# Designing a minibinder against a Eubacteriales anti-sigma factor antagonist

Target, the anti-sigma factor antagonist (possibly a single domain): MEHVISEYSKDTLTLRVRGEIDHHSAKEVREQADRAICLYRAKEVCLDLSKVEFMDSSGLGLILGRHAKAAELGGRLTVLNPSARVERILTLAGTERLIPIRREKGGEKPKAAKHISQKGRL

Starting binder, 67 residues: SDEDEDEEIRFRIRLLRDMAREVFELWREVESSGGDEDLKRDFVSLVEEFDELAKVFIRAIRAALRR

In silico complex, binder last:
């Protein structure tokens, strides 16, 4: 089963990640993403995280590594449709200047269970 | 404000700590496997990714501290 589905068109490579990005899946995601990036050498690499609900710090490192890989090959990486949690991590990490974040229509369906703001319910 | 900057710095440090913990845990897997080459390769990749994160955070922390 592939963790990354790649679509290439008009010098844009879209990598759709499926499932969680954690220490168990990070190896597979890295290998499959790098294979596609090296194969197509697209000027635009779009990492679609719309189906990623959960990501740890390994996932952040993976994104930075793929940015570096794309840059080595003359391209650039953009993140598509991250969850609010993933986007917050990217923003607080200060990576938005290096790795633009883009959202498409319909990518903001009701987010399951990422509410952390129950502190005011005392 | 100073409280907002402190919170951002604290959050970045926490992310670095969490990733360093994952680097450490992966090394433990390498050890327990008797030095599996696939795990060693994964470990090197994770360390390289940690280095990229640390570089980004150092720049952000400097800006927050106005240096």
């Amino acid at each position: 089963m592939e963790h990354v589905i790649s679509e290439y068109s008009k010098d844009t490579l879209t990598l759709r990640v499926r499932g969680e990005i954690d220490h168990h899946s990070a190896k597979e995601v890295r290998e499959q993403a790098d294979r596609a990036i090296c194969l197509y050498r697209a000027k635009e690499v779009c990492l679609d995280l719309s189906k990623v609900e959960f990501m740890d710090s390994s996932g952040l490192g993976l994104i930075l590594g793929r940015h570096a890989k794309a840059a080595e090959l003359g391209g650039r990486l953009t993140v598509l449709n991250p969850s609010a949690r993933v986007e917050r991590i990217l923003t607080l990490a200060g990576t938005e200047r290096l790795i633009p974040i883009r959202r498409e229509k319909g990518g903001e369906k009701p987010k399951a269970a990422k509410h952390i703001s129950q502190k005011g319910r005392l | 404000s100073d409280e907002d900057e402190d919170e951002e710095i604290r959050f970045r440090i926490r992310l670095l700590r969490d990733m360093a913990r994952e680097v450490f845990e992966l090394w433990r897997e390498v050890e327990s496997s008797g030095g599996d080459e696939d795990l060693k390769r994964d470990f090197v990749s994770l360390v390289e990714e940690f280095d990229e994160l640390a570089k980004v955070f150092i720049r952000a922390i400097r800006a927050a501290l106005r240096r």

The site was mostly helical, combining a nonpolar stretch (target Leu60, Gly61, Leu62, Leu64, Ile89, Leu92, Ala93, Leu98), basic residues (Lys27, Arg30, Arg66, Arg97) and a polar patch (His23, Asp56, Ser57, Ser58). All structures and binding effects here were computed, not measured.

Each candidate was built on and compared with the baseline, the best design so far. The first baseline was the starting binder, which could not be placed reliably on the target.

## 1. Asp38→Arg/Ser45→Glu/Glu49→Trp

These mutations in the binder's second helix were predicted to be damaging. Neither design had a trustworthy binding mode, so contacts could not explain the difference.

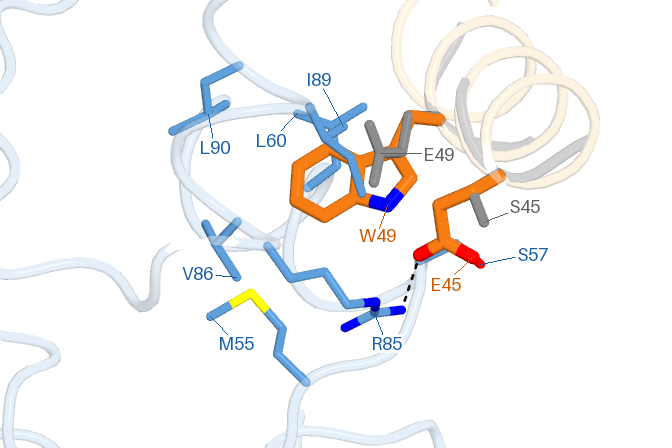
Glu49→Trp and Ser45→Glu near target Met55, Leu60 and Ile89, with the old binder overlaid on the new pose (old side chains gray, new orange, target blue). In every panel, a dashed line is a polar contact in that particular model; the description keeps to bonds found in a majority of the models.

## 2. Ser45→Gly/Val56→Phe/Ala63→Glu

This second-helix trio was predicted to be advantageous and became the baseline. A defined pose emerged: Phe56 nestled among target Leu64, Gly94, Thr95 and Leu98, Glu63 formed a salt bridge with target Arg97, and Gly45 grazed target Arg30. An aromatic anchor and a charge pair were plausible contributors, though neither was tested alone.

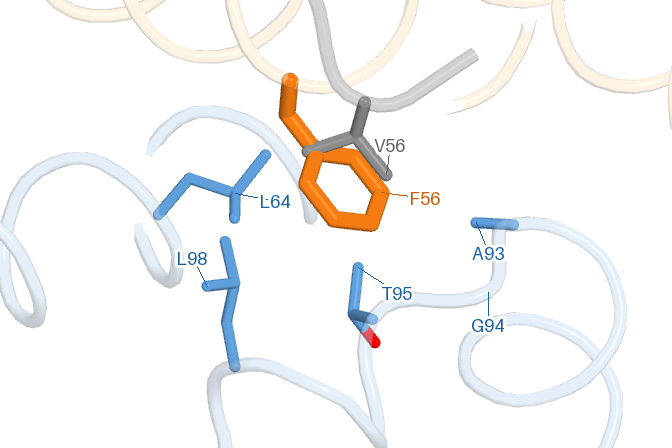
Val56→Phe with target Leu64, Gly94, Thr95 and Leu98.

## 3. Leu46→Tyr

The prediction was that this mutation would be tolerated, leaving the baseline unchanged. Leu46, in helix 2, had only brushed target Arg30 and Ser58, whereas tyrosine rested against Ser58. Binder Glu22 lost an unfavorable approach to target Asp56, but binder Glu52 lost contact with target Leu64, so the effects may have cancelled.

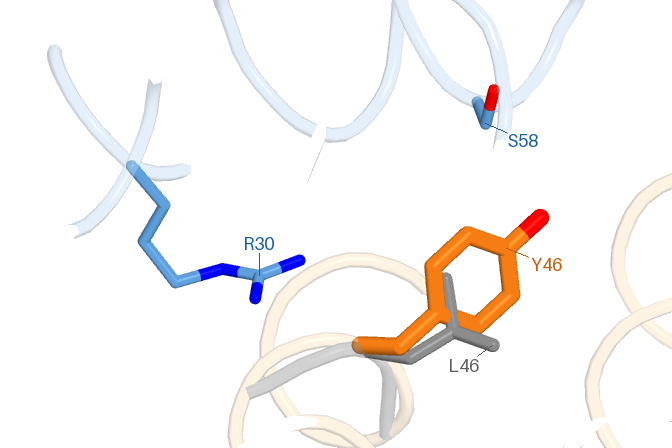
Leu46→Tyr with target Arg30 and Ser58.

## 4. Ala60→Leu

Leucine at this second-helix position was predicted to be strongly advantageous and was carried forward. Alanine had made no consistent contact, but leucine reached target Arg97. Arginine has a greasy stem beneath its charged tip, and covering it probably explained the gain.

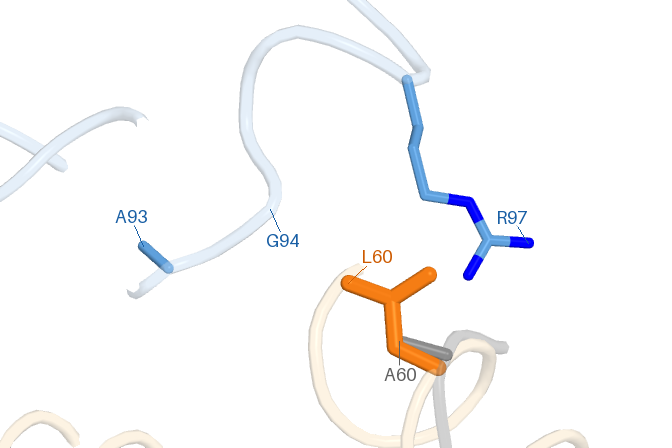
Ala60→Leu with target Ala93, Gly94 and Arg97.

## 5. Asp42→Pro

This mutation was predicted to be severely damaging. Asp42 had lain against target Lys27 and paired with target Arg30; with proline, no reliable pose remained. Proline removes the charge and lacks the backbone NH a helix needs, so either loss could have been responsible.

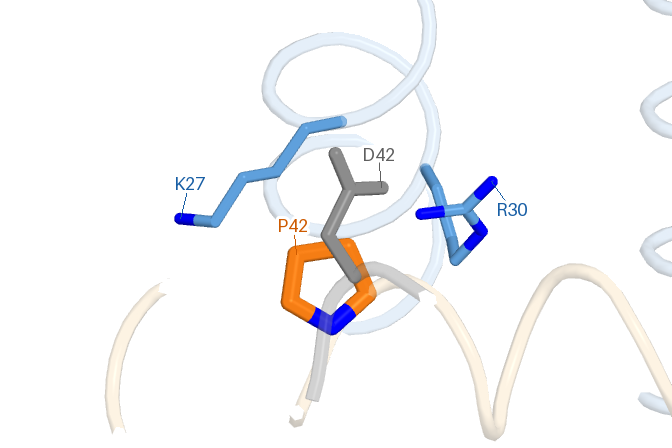
Asp42→Pro overlaid on the earlier pose, with target Lys27 and Arg30.

## 6. Arg12→Gly

Glycine in the first helix was predicted to be highly damaging. Arg12 had hydrogen-bonded to the backbone of target Ala93, and the mutant could not be positioned with confidence. Losing that bond probably mattered, as may glycine's tendency to loosen helices.

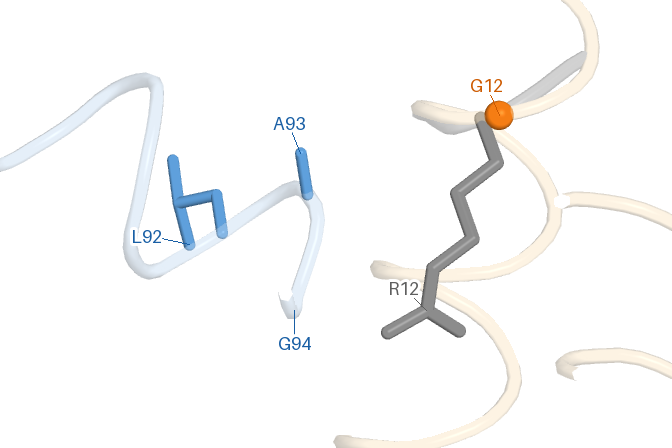
Arg12→Gly overlaid on the earlier pose, with target Leu92, Ala93 and Gly94.

## 7. Glu52→Ala

Shortening this second-helix residue was predicted to be damaging. Glutamate had leaned on target Leu64, which alanine scarcely reached. Its methylene groups apparently supplied useful packing despite the charged end.

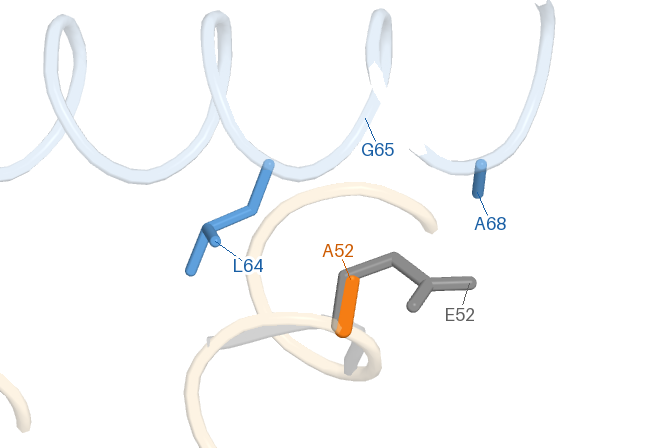
Glu52→Ala with target Leu64, Gly65 and Ala68.

## 8. Glu22→Leu/Leu26→Pro/Glu52→Asn

Together, these were predicted to be very damaging, and the pose became uncertain. Glu22 had hydrogen-bonded to target Ser58 while sitting near the like-charged Asp56, and Glu52 had contacted target Leu64. Leu26 had no regular target partner, but proline there could have disrupted helix 1. The effects could not be separated.

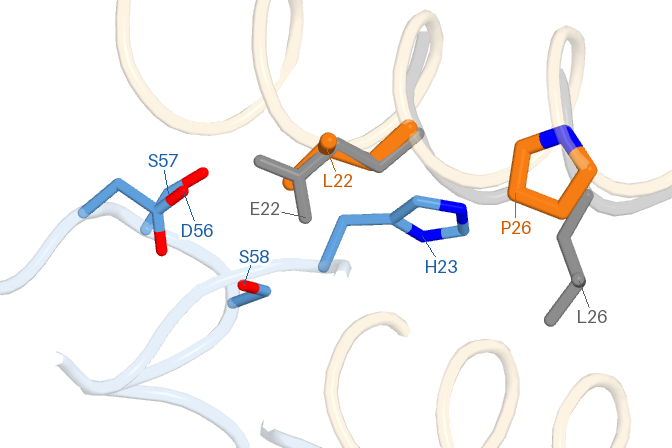
Glu22→Leu and Leu26→Pro overlaid on the earlier pose, with target His23, Asp56, Ser57 and Ser58.

## 9. Glu49→Asp

The shorter acid was predicted to be advantageous and entered the baseline. From helix 2, aspartate kept the salt bridges to target Arg30 and Arg66 and the contacts with Gly61 and Leu62, though it no longer lay along Arg30. Binder Glu52 gained contact with target Gly65. Perhaps the shorter side chain let the helix seat better.

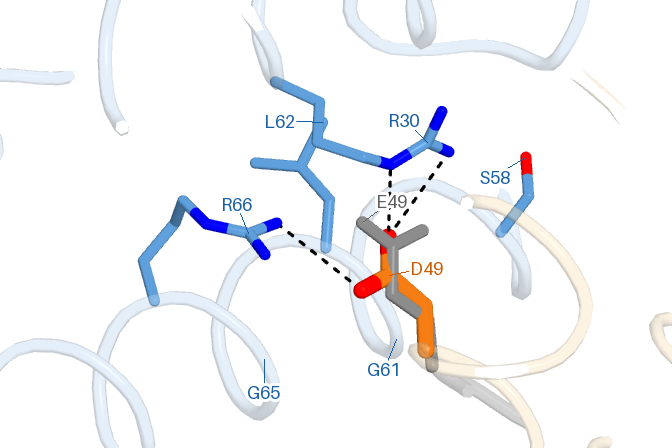
Glu49→Asp with target Arg30, Gly61, Leu62 and Arg66.

## 10. Phe11→Arg

This first-helix mutation was predicted to be severely damaging. The ring had covered target Leu92 and Ala93, and arginine left no dependable pose. A charged group was probably a poor match for that nonpolar surface.

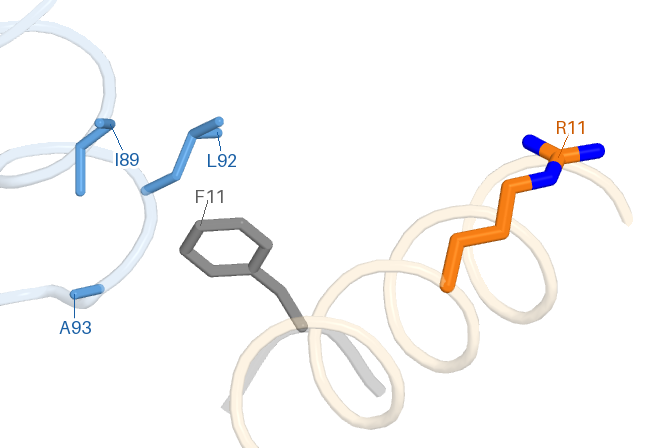
Phe11→Arg overlaid on the earlier pose, with target Ile89, Leu92 and Ala93.

## 11. Arg12→Tyr/Gly45→Ala/Glu63→Met

The combination was predicted to be strongly damaging. Tyr12 met target Leu92 instead of bonding to Ala93, Met63 traded the Arg97 salt bridge for contact with Ala93, and Ala45 pressed against target Arg30. Binder Phe11 moved from target Leu92 and Ala93 to Arg85, suggesting a shifted binding mode whose new contacts did not repay the losses.

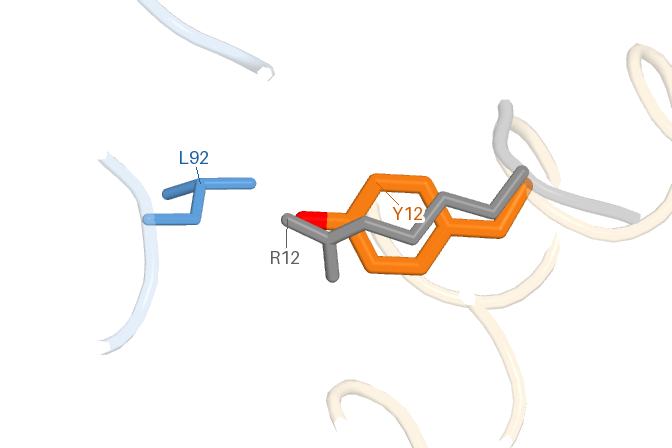
Arg12→Tyr with target Leu92, the old binder overlaid on the new pose.

## 12. Leu53→Met

Methionine here was predicted to be advantageous, giving a new baseline. It retained leucine's contacts from helix 2 to target Leu60 and Leu64 and added Gly61, while binder Arg12 settled against target Ala93. The flexible, unbranched chain may have fitted this surface more closely.

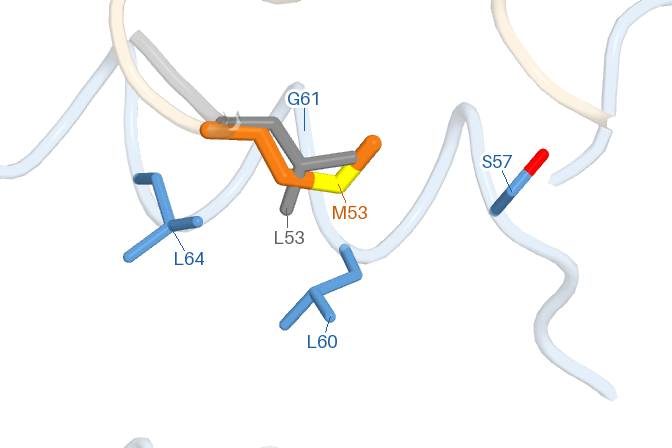
Leu53→Met with target Leu60, Gly61 and Leu64.

## 13. Arg12→Trp/Leu60→Asn/Glu63→Asn

This set was predicted to be highly damaging. Trp12 preserved the bond to target Ala93 and reached target Leu60. However, Asn60 only skimmed target Ala93 and Arg97, where leucine had sat against Gly94 and Arg97, and Asn63 lost the salt bridge. The weakened hold on Arg97 was a likely cause, consistent with candidate 4.

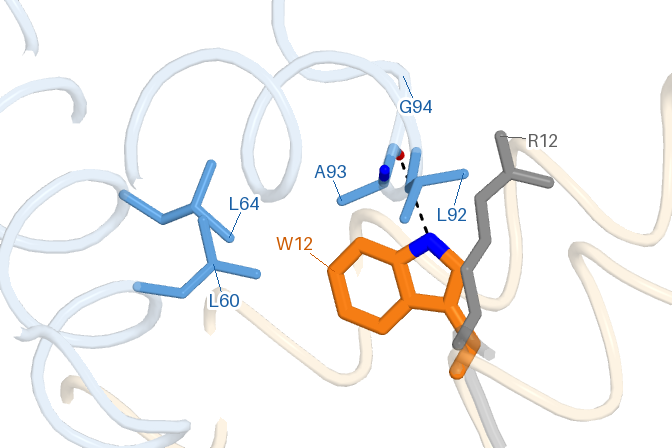
Arg12→Trp with target Leu60, Leu92 and Ala93.

## 14. Asp49→Glu/Phe56→Trp/Phe57→Asn

A strongly damaging effect was predicted for these second-helix mutations. Glu49 kept both salt bridges but reversed the favorable step of candidate 9. Trp56 exchanged target Leu64 for Arg97, and Asn57 gave up phenylalanine's contacts with target Leu60 and Ala93. Binder Phe11 also lost target Ile89. Poorer nonpolar packing probably contributed.

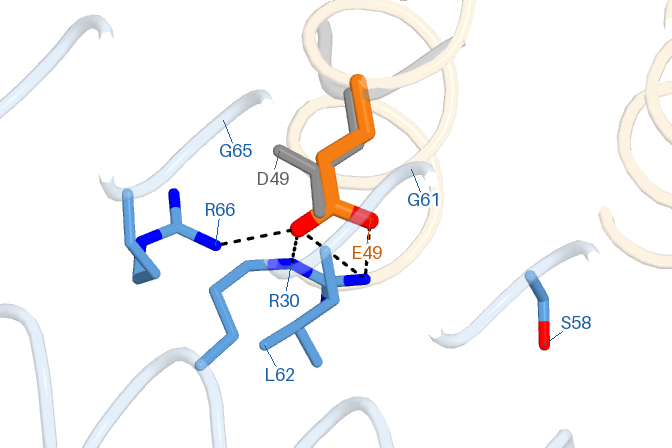
Asp49→Glu with target Arg30, Gly61, Leu62 and Arg66.

## 15. Lys40→Val

This mutation was predicted to be tolerated, and the baseline stayed. Neither side chain at this second-helix position consistently touched the target, which fitted the neutral result.

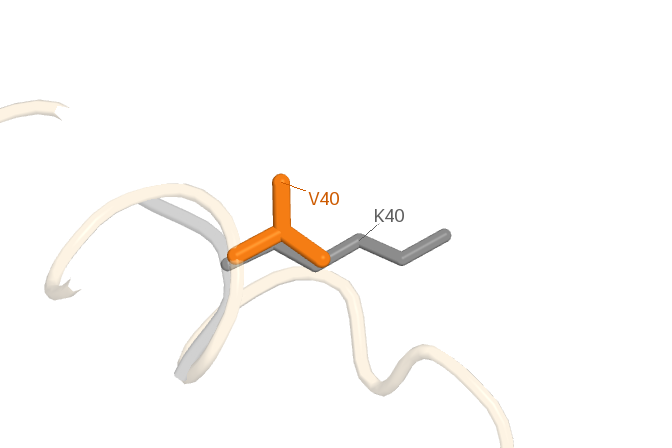
Lys40→Val, with no target residue close enough to draw.

## 16. Phe11→Val/Arg12→Gln/Asp49→Tyr

These three were predicted to be severely damaging, with no credible pose surviving. They replaced the ring over target Ile89, Leu92 and Ala93, the hydrogen-bond donor to Ala93, and the acid between target Arg30 and Arg66. Any of those changes might have sufficed.

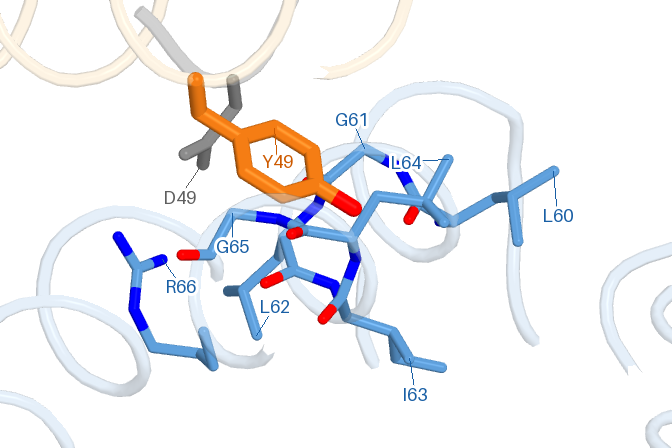
Asp49→Tyr overlaid on the earlier pose, with target Gly61, Leu62, Gly65 and Arg66.

## 17. Glu22→Gln/Leu46→Ser/Arg67→Gln

The group was predicted to be advantageous and became the baseline. In helix 1, Gln22 replaced an acid near target Asp56 with a neutral amide that hydrogen-bonded to Asp56, Ser57 and Ser58 and rested against His23. Ser46 only grazed target Arg30, terminal Gln67 had no steady partner, and binder Asp38 gained contact with target Lys27. Position 22 offered the likeliest explanation, but it was not isolated.

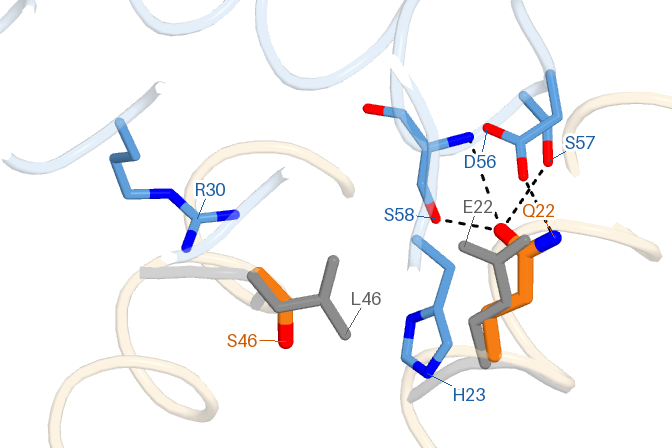
Glu22→Gln and Leu46→Ser with target His23, Arg30, Asp56, Ser57 and Ser58.

## 18. Gln22→Lys

Lysine was predicted to be tolerated and was not adopted. It kept the contact with target His23 and swapped glutamine's hydrogen-bond network for a salt bridge to Asp56, while binder Asp49 lost target Leu62. The two ways of engaging Asp56 appeared roughly equivalent.

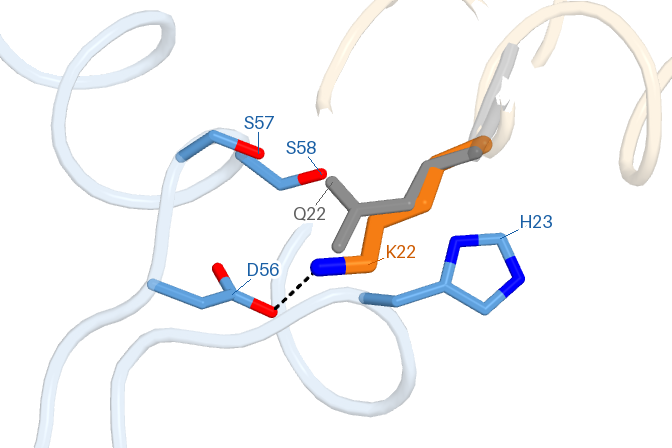
Gln22→Lys with target His23, Asp56, Ser57 and Ser58.

## 19. Asp49→Asn

This mutation was predicted to be very damaging. Asparagine lost the salt bridges to target Arg30 and Arg66, bonding instead to the Ser58 backbone, and binder Leu15 and Met19 lost contacts around target Ser57. Because the two side chains are nearly the same size, the missing charge was the probable cause.

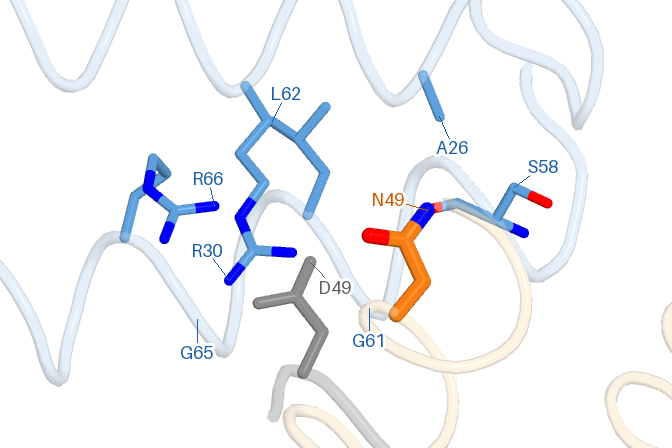
Asp49→Asn with target Arg30, Ser58 and Arg66.

## What the predictions favored

Candidate 17 was the best design overall, with a confidently modelled interface and a large predicted improvement over the start.

Final binder: SDEDEDEEIRFRIRLLRDMARQVFELWREVESSGGDEDLKRDFVGSVEDFDEMAKFFIRLIREALRQ

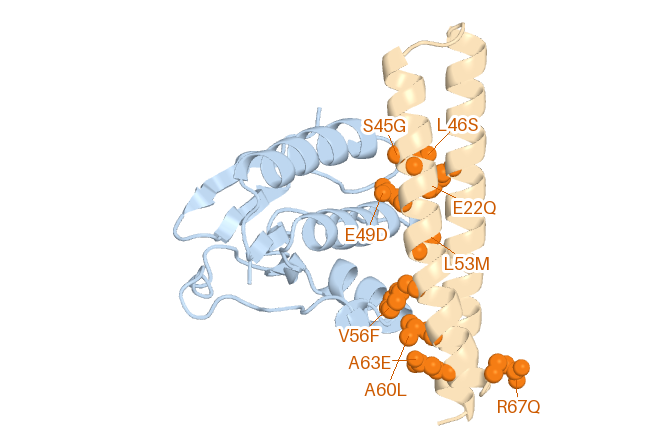
The final complex, with the target pale blue, the binder pale orange and side chains that differ from the start as orange spheres.

The predictions favored a nonpolar center: binder Phe11 over target Ile89, Leu92 and Ala93, Met53 against target Leu60 and Leu64, Phe56 between target Leu64 and Leu98, and Phe57 at target Ala93. Longer side chains did better than alanine at binder positions 60 and 52, where leucine reached target Arg97 and glutamate reached Leu64.

Around that center, the preferred designs placed acids opposite the target's arginines: Asp42 at Arg30, Glu63 at Arg97, and Asp49 between Arg30 and Arg66, where aspartate beat glutamate and far outdid asparagine. Binder Arg12 bonded to the target's Ala93 backbone, Leu15 and Met19 lined target Ser57, and glutamine or lysine at binder position 22 suited target Asp56. Binder positions 40 and 46 seemed permissive.

The predictions argued against proline within the helices, glycine at binder position 12, arginine in place of Phe11, and neutralizing Asp49. More tentatively, they disfavored an acid beside target Asp56 and small polar replacements for the binder's nonpolar anchors.